Reshaping a nanobody against a bacterial Hpt domain

The surface this nanobody covers is mostly helical, with a patch of leucine, valine and isoleucine side chains bordered by polar and charged ones. It belongs to an Hpt domain-containing protein from Oxalobacteraceae. Nothing here is measured in a lab: the structures are predicted, and each effect is judged from the computed interface.

Target sequence: MNTMIYTHCKPALLLDTVGGDREVFLELAEIFVRESTECLAHLTSAAQAGNIVQMGYQSHSLKGTVGPLGANTLTAMLFAIEEECSRKECVCDKQRLARILTELQQVNREMQHYIAHL

Starting nanobody: EVQLQASGGGFVQPGGSLRLSCAASGSLSSYRVVGWFRQAPGKEREFVSAITMGDEVKSYYADSVKGRFTISRDNSKNTVYLQMNSLRAEDTATYYCAPLLGGGFSGGYDYWGQGTQVTVSS

Here is the predicted structure of the unmutated complex.
Amino acid sequence: MNTMIYTHCKPALLLDTVGGDREVFLELAEIFVRESTECLAHLTSAAQAGNIVQMGYQSHSLKGTVGPLGANTLTAMLFAIEEECSRKECVCDKQRLARILTELQQVNREMQHYIAHL
Amino acid sequence: EVQLQASGGGFVQPGGSLRLSCAASGSLSSYRVVGWFRQAPGKEREFVSAITMGDEVKSYYADSVKGRFTISRDNSKNTVYLQMNSLRAEDTATYYCAPLLGGGFSGGYDYWGQGTQVTVSS
Repeated sequence: MNTMIYTHCKPALLLDTVGGDREVFLELAEIFVRESTECLAHLTSAAQAGNIVQMGYQSHSLKGTVGPLGANTLTAMLFAIEEECSRKECVCDKQRLARILTELQQVNREMQHYIAHL
Repeated sequence: EVQLQASGGGFVQPGGSLRLSCAASGSLSSYRVVGWFRQAPGKEREFVSAITMGDEVKSYYADSVKGRFTISRDNSKNTVYLQMNSLRAEDTATYYCAPLLGGGFSGGYDYWGQGTQVTVSS
């Protein structure tokens, strides 16, 4: 039996936060997908430009977006970037960005699965 | 760190009205969605209402408050409001505001801030 369907996030946390209201949950989930994708694109651009201030800001913003979903692995990755940027020591190369993208894609896949089985 | 602070609670008779305010110690512009929640003694915290903070304003309400409560915002004052009309005894609770998506939370910060007490009794 496969019990590991939700290993990258916990969509039920957001649903519980809104009291089980499916309409509100779906609206928030749509905002989440849009905002998280946009934040990652901005983080990527900031990293390519070496803009440590924007890297910190976008990491902080994305962390706040995915945290309510219990995306603990992704949250930890973003926290590390944010902390490094606060010390002006951040290096976020192509490999690190790819790992973050892959994790966000898994979070989004699990969100879609949860939505489909409501 | 940035905190949201709810105020405007009080005692009111059934059928009465109150307006709650949610003010940030910093800018609300980084939040995407702000929500109101309430918790009565011995009960779990429940969702009341939410509003988007971007250019397009969308408002959401729990079924128990639809038609009686109105959420709004004034971004120039960094404040979200909850107008509560036709209040009932079951609306008695401590009301909290918190960001739902986006914003300035970092490091596993679970603080909802102080709430404001609303008591509806005859």

Numbering runs sequentially along each chain, without an antibody scheme. Every swap is in the binder, and each variant is built on and compared with the best design so far, called the reference.

Would dropping the pair p.Val33Glu and p.Leu101Tyr mean missing a better binder? Result: no, predicted binding declines sharply. Val33 in CDR1 and Leu101 in CDR3 both rest on the target's Leu28 and Ile31, and the variant has no reliable pose. A charge and a bulky polar ring probably suit this greasy patch poorly, though their effects cannot be separated.

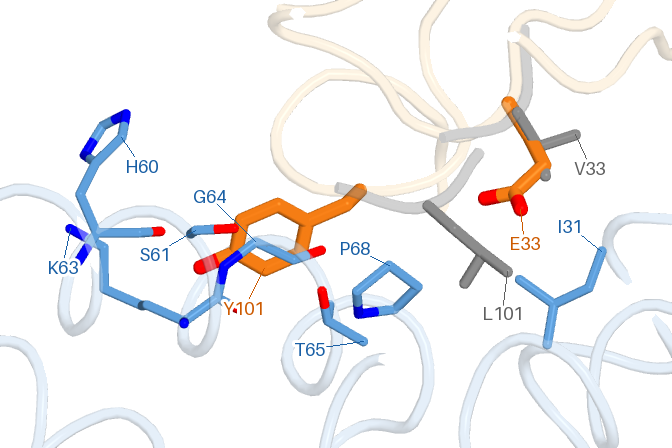
Swaps p.Val33Glu and p.Leu101Tyr laid onto the earlier pose near target Ile31, His60 and Thr65, with old side chains gray, new ones orange and target residues blue. Dashes in these pictures mark polar contacts in a single prediction; only those that persist from model to model count as bonds in the text.

Does p.Thr52Leu make this a better binder? Result: no, it is predicted to be about the same. In CDR2, leucine packs against target Ile31, which threonine only grazes. But the pose shifts and binder Arg32 stops packing on target Glu35, perhaps cancelling the gain.

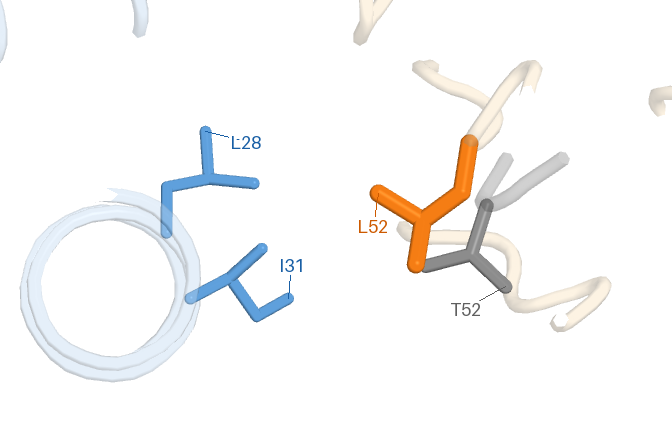
Swap p.Thr52Leu with target Leu28 and Ile31.

Would ordering p.Ser30Asn give me a better binder? Result: no, an equivalent one in the prediction. Like serine, asparagine at this CDR1 position just brushes target Tyr57. Elsewhere, binder Tyr60 loses target Val24 and like charges draw closer, at no evident cost.

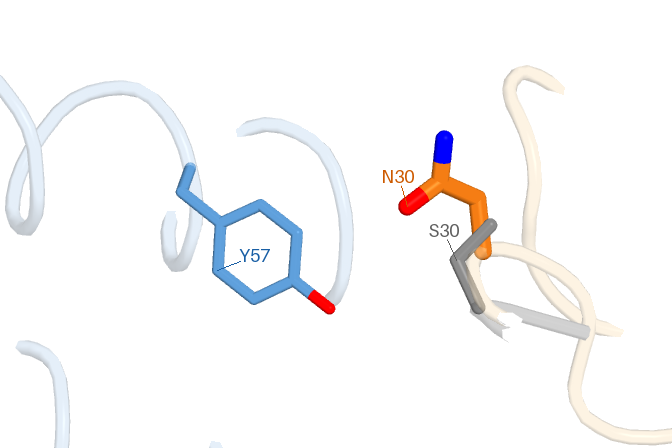
Swap p.Ser30Asn with target Tyr57.

What is the binding outcome of p.Ser30Lys? Result: essentially unchanged predicted binding. Lysine finds no lasting contact, so serine's light touch on target Tyr57 seems to matter little.

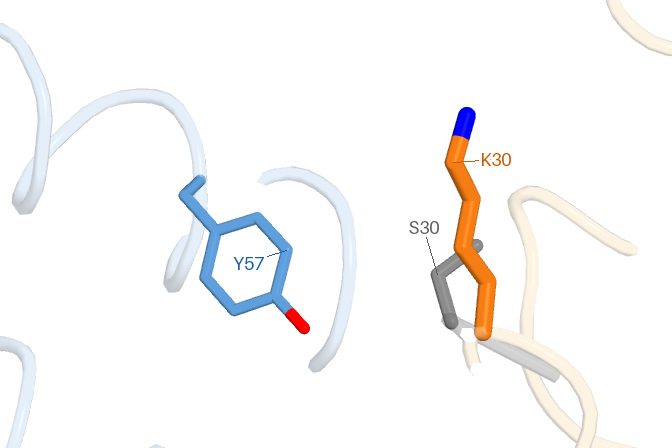
Swap p.Ser30Lys with target Tyr57.

Would leaving out p.Leu101Phe mean missing a better binder? Result: no, modelled binding declines. The ring keeps leucine's partners, target Leu28 and Ile31, and adds target Phe32 and Thr65. However, the pose moves, and binder Val33, Phe37 and Phe47 lose target Leu28, Thr17 and Val18 respectively. The local gain seems to cost packing elsewhere.

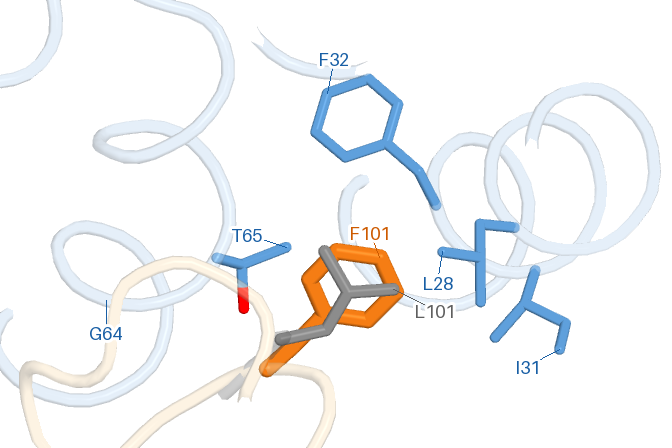
Swap p.Leu101Phe with target Leu28, Ile31, Phe32 and Thr65.

Does p.Phe105Tyr improve the binder? Result: yes, it is predicted to bind better, and it becomes the reference. Phenylalanine at this CDR3 position skims target His60 and Lys63, whereas tyrosine settles against target Lys63, Gly67, Pro68 and Thr75. The hydroxyl may help seat the ring on this partly polar surface.

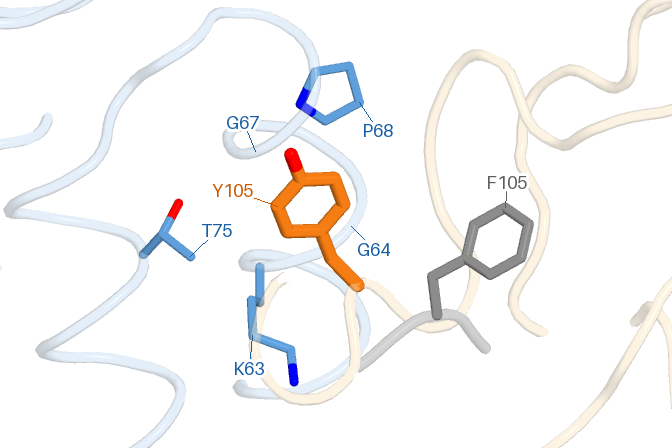
Swap p.Phe105Tyr with target Lys63, Gly67, Pro68 and Thr75.

Would ordering p.Gly102Pro get me a better binder? Result: no, a worse one by prediction. Gly102 in CDR3 makes a backbone-to-backbone hydrogen bond with target Gly64. Proline, which is rigid and has no amide hydrogen, loses that bond and lies against target Leu13 and Pro68. The pose shifts, costing binder Arg32, Leu101 and Tyr105 some of their contacts.

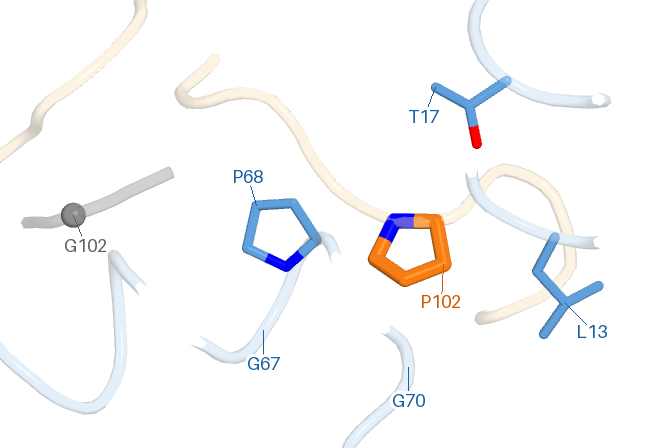
Swap p.Gly102Pro with target Leu13 and Pro68, the old binder laid onto the new pose.

How does p.Ser30Thr affect binding? Result: computed binding is about the same. Serine packs on target Tyr57 in the current reference, and the similar threonine does too. A new contact between binder Tyr109 and target Thr17 brings no clear benefit.

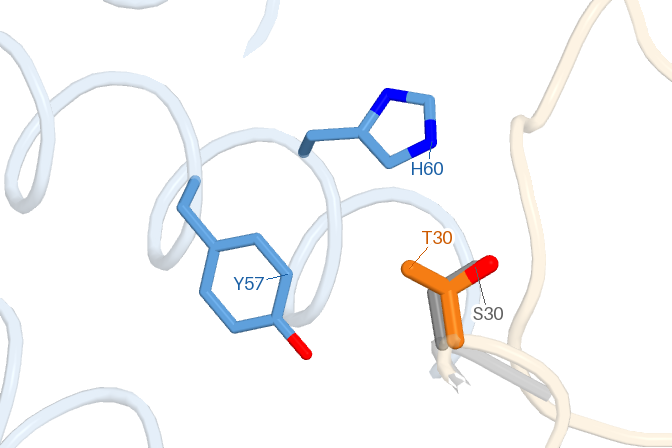
Swap p.Ser30Thr with target Tyr57 and His60.

Would skipping p.Leu101Tyr with p.Tyr105Leu mean missing a better binder? Result: no, predicted binding falls. In a shifted pose, binder Tyr101 sits on target Gly64 and Pro68 instead of Leu28 and Ile31, while binder Leu105 holds none of tyrosine's contacts. Either loss could be responsible.

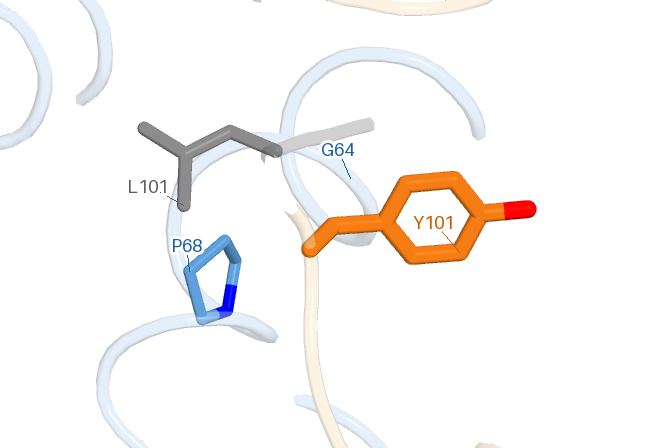
Swap p.Leu101Tyr with target Gly64 and Pro68, the old binder laid onto the new pose.

Does p.Gly103Ala make a better binder? Result: no, it is modelled as much the same. This CDR3 glycine lightly touches target His60 and Gly64, and alanine lightly touches target His60 and Ser61. There appears to be room for a methyl group, but little to gain from it.

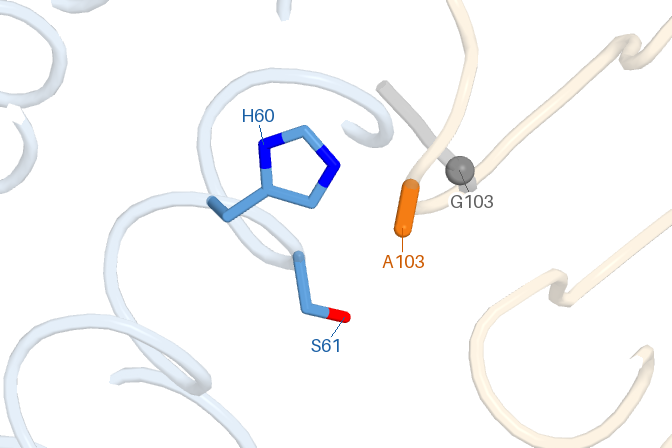
Swap p.Gly103Ala with target His60 and Ser61.

Would ordering p.Arg32Tyr with p.Leu101Phe give me a better binder? Result: yes, a better predicted binder, and both swaps carry forward. In CDR1, tyrosine gives up arginine's salt bridge to target Glu35 but still packs there and hydrogen bonds to target Ser61. Binder Phe101 adds target Leu14, Phe32 and Thr65 to Leu28 and Ile31, and binder Gly102 gains a backbone hydrogen bond to target Thr65.

Phe101 fared worse earlier, so its value probably depends on its surroundings, which now include binder Tyr32 and Tyr105. Neither new swap can take the credit alone.

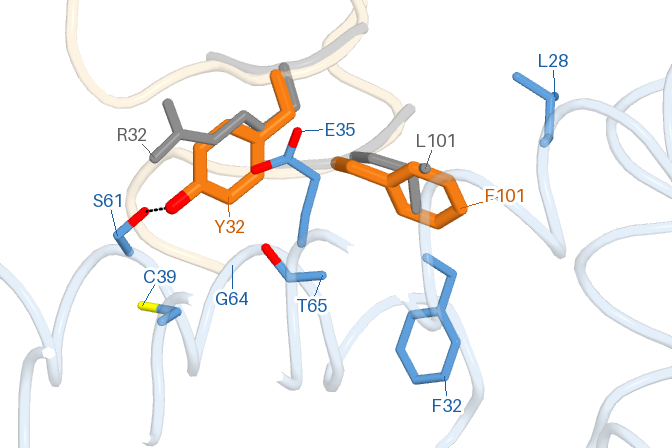
Swaps p.Arg32Tyr and p.Leu101Phe with target Leu28, Phe32, Glu35, Ser61 and Thr65.

What does p.Gly104Gln do to binding? Result: predicted binding is impaired. This CDR3 glycine's backbone hydrogen bonds to target His60, while glutamine makes no stable contact. Binder Ser30 and Tyr105 also lose target Tyr57 and Lys63 respectively, suggesting that the side chain unsettles the loop's fit.

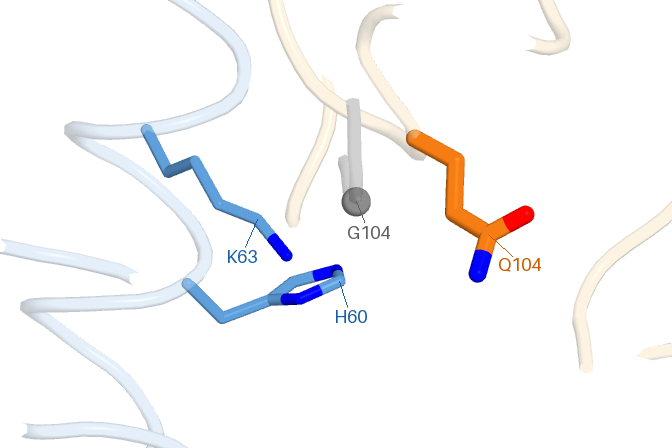
Swap p.Gly104Gln with target His60 and Lys63.

Would dropping p.Gly102Ile mean missing a better binder? Result: no, modelled binding drops steeply. Glycine's backbone bonds to target Gly64 and Thr65 give way to a faint touch on Gly64, and binder Gly104 loses its bond to target His60. A branched side chain probably keeps the loop off the helix.

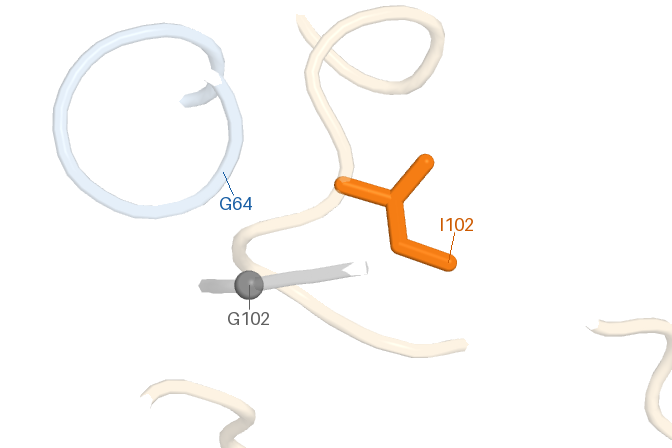
Swap p.Gly102Ile with target Gly64, the old binder laid onto the new pose.

Does p.Gly102Glu make this a better binder? Result: no, a far worse one in the prediction. No dependable pose emerges, so contacts cannot explain it. Glutamate plausibly lacks room where glycine bonds to target Gly64 and Thr65.

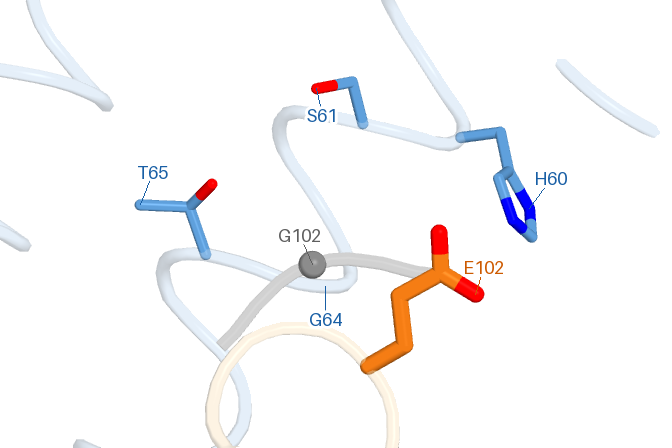
Swap p.Gly102Glu with target His60, Ser61, Gly64 and Thr65.

Would ordering p.Tyr32Phe give me a better binder? Result: yes, it is expected to bind better, and it becomes the reference. Removing the hydroxyl ends the hydrogen bond to target Ser61, but the ring now packs on target Ser61 and Cys39 as well as Glu35. Snug packing seems more valuable here than that bond.

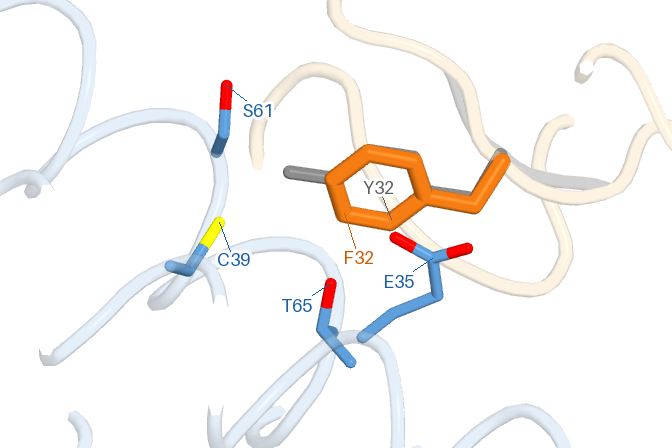
Swap p.Tyr32Phe with target Glu35, Cys39 and Ser61.

What is the binding outcome of p.Gly102Asn with p.Gly104Arg? Result: severely impaired predicted binding. The glycines' backbone bonds to target Gly64, Thr65 and His60 vanish, leaving asparagine in glancing contact and arginine without a steady partner. Binder Ser29 and Ser30 also lose hydrogen bonds to target Tyr57. Both swaps may contribute, since replacing either glycine alone also hurts.

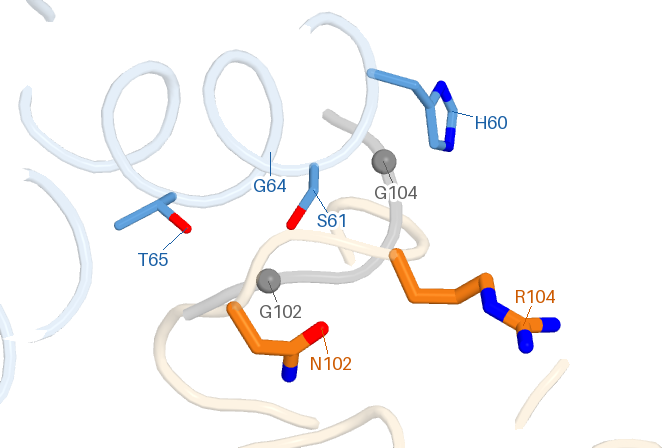
Swaps p.Gly102Asn and p.Gly104Arg with target His60, Ser61, Gly64 and Thr65.

Would leaving out p.Phe32Trp mean missing a better binder? Result: no, computed binding declines greatly. Tryptophan keeps target Glu35 and Cys39 and trades Ser61 for Ser36 and Thr65, while binder Gly103 loses its backbone bond to target His60. The larger ring may crowd the site and disturb CDR3.

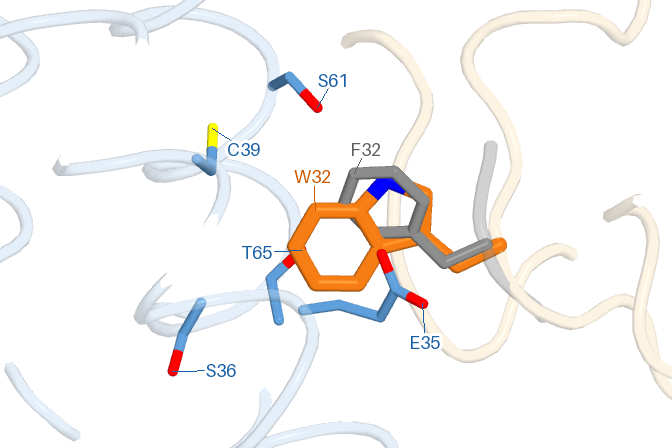
Swap p.Phe32Trp with target Glu35, Ser36, Cys39, Ser61 and Thr65.

The best design overall carries p.Arg32Phe, p.Leu101Phe and p.Phe105Tyr. It is predicted to bind far better than the starting nanobody, with a confidently modelled interface.

Final nanobody: EVQLQASGGGFVQPGGSLRLSCAASGSLSSYFVVGWFRQAPGKEREFVSAITMGDEVKSYYADSVKGRFTISRDNSKNTVYLQMNSLRAEDTATYYCAPLFGGGYSGGYDYWGQGTQVTVSS

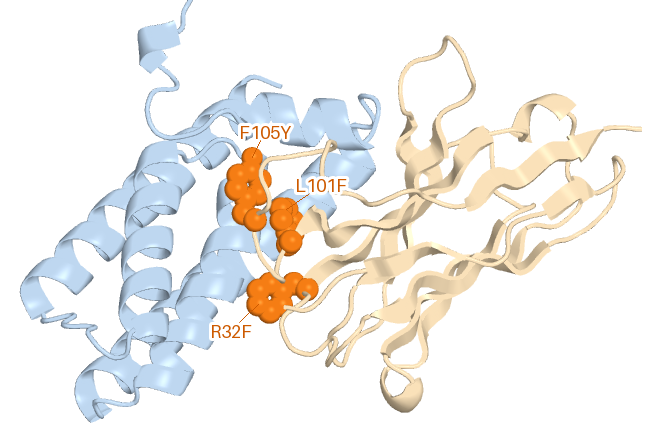
The whole final complex, with the target pale blue, the binder pale orange and side chains that differ from the start as orange spheres.

The predictions favor three aromatic side chains on the binder: Phe32 against target Glu35, Cys39 and Ser61; Tyr105 against target Lys63, Gly67 and Pro68; and, alongside those two, Phe101 against target Leu14, Leu28, Phe32 and Thr65. Binder Val33 and the framework's Phe37, Phe47 and Tyr60 supply further packing, and binder Lys58 forms a salt bridge with target Glu27, though none is tested on its own.

The predictions also favor glycine at binder positions 102 and 104, where the backbone bonds directly to the target's helix. Positions 30, 52 and 103 tolerate the swaps tried without clear gain. The things to avoid are side chains at 102 or 104, tryptophan at 32, and probably charged or polar groups facing target Leu28 and Ile31.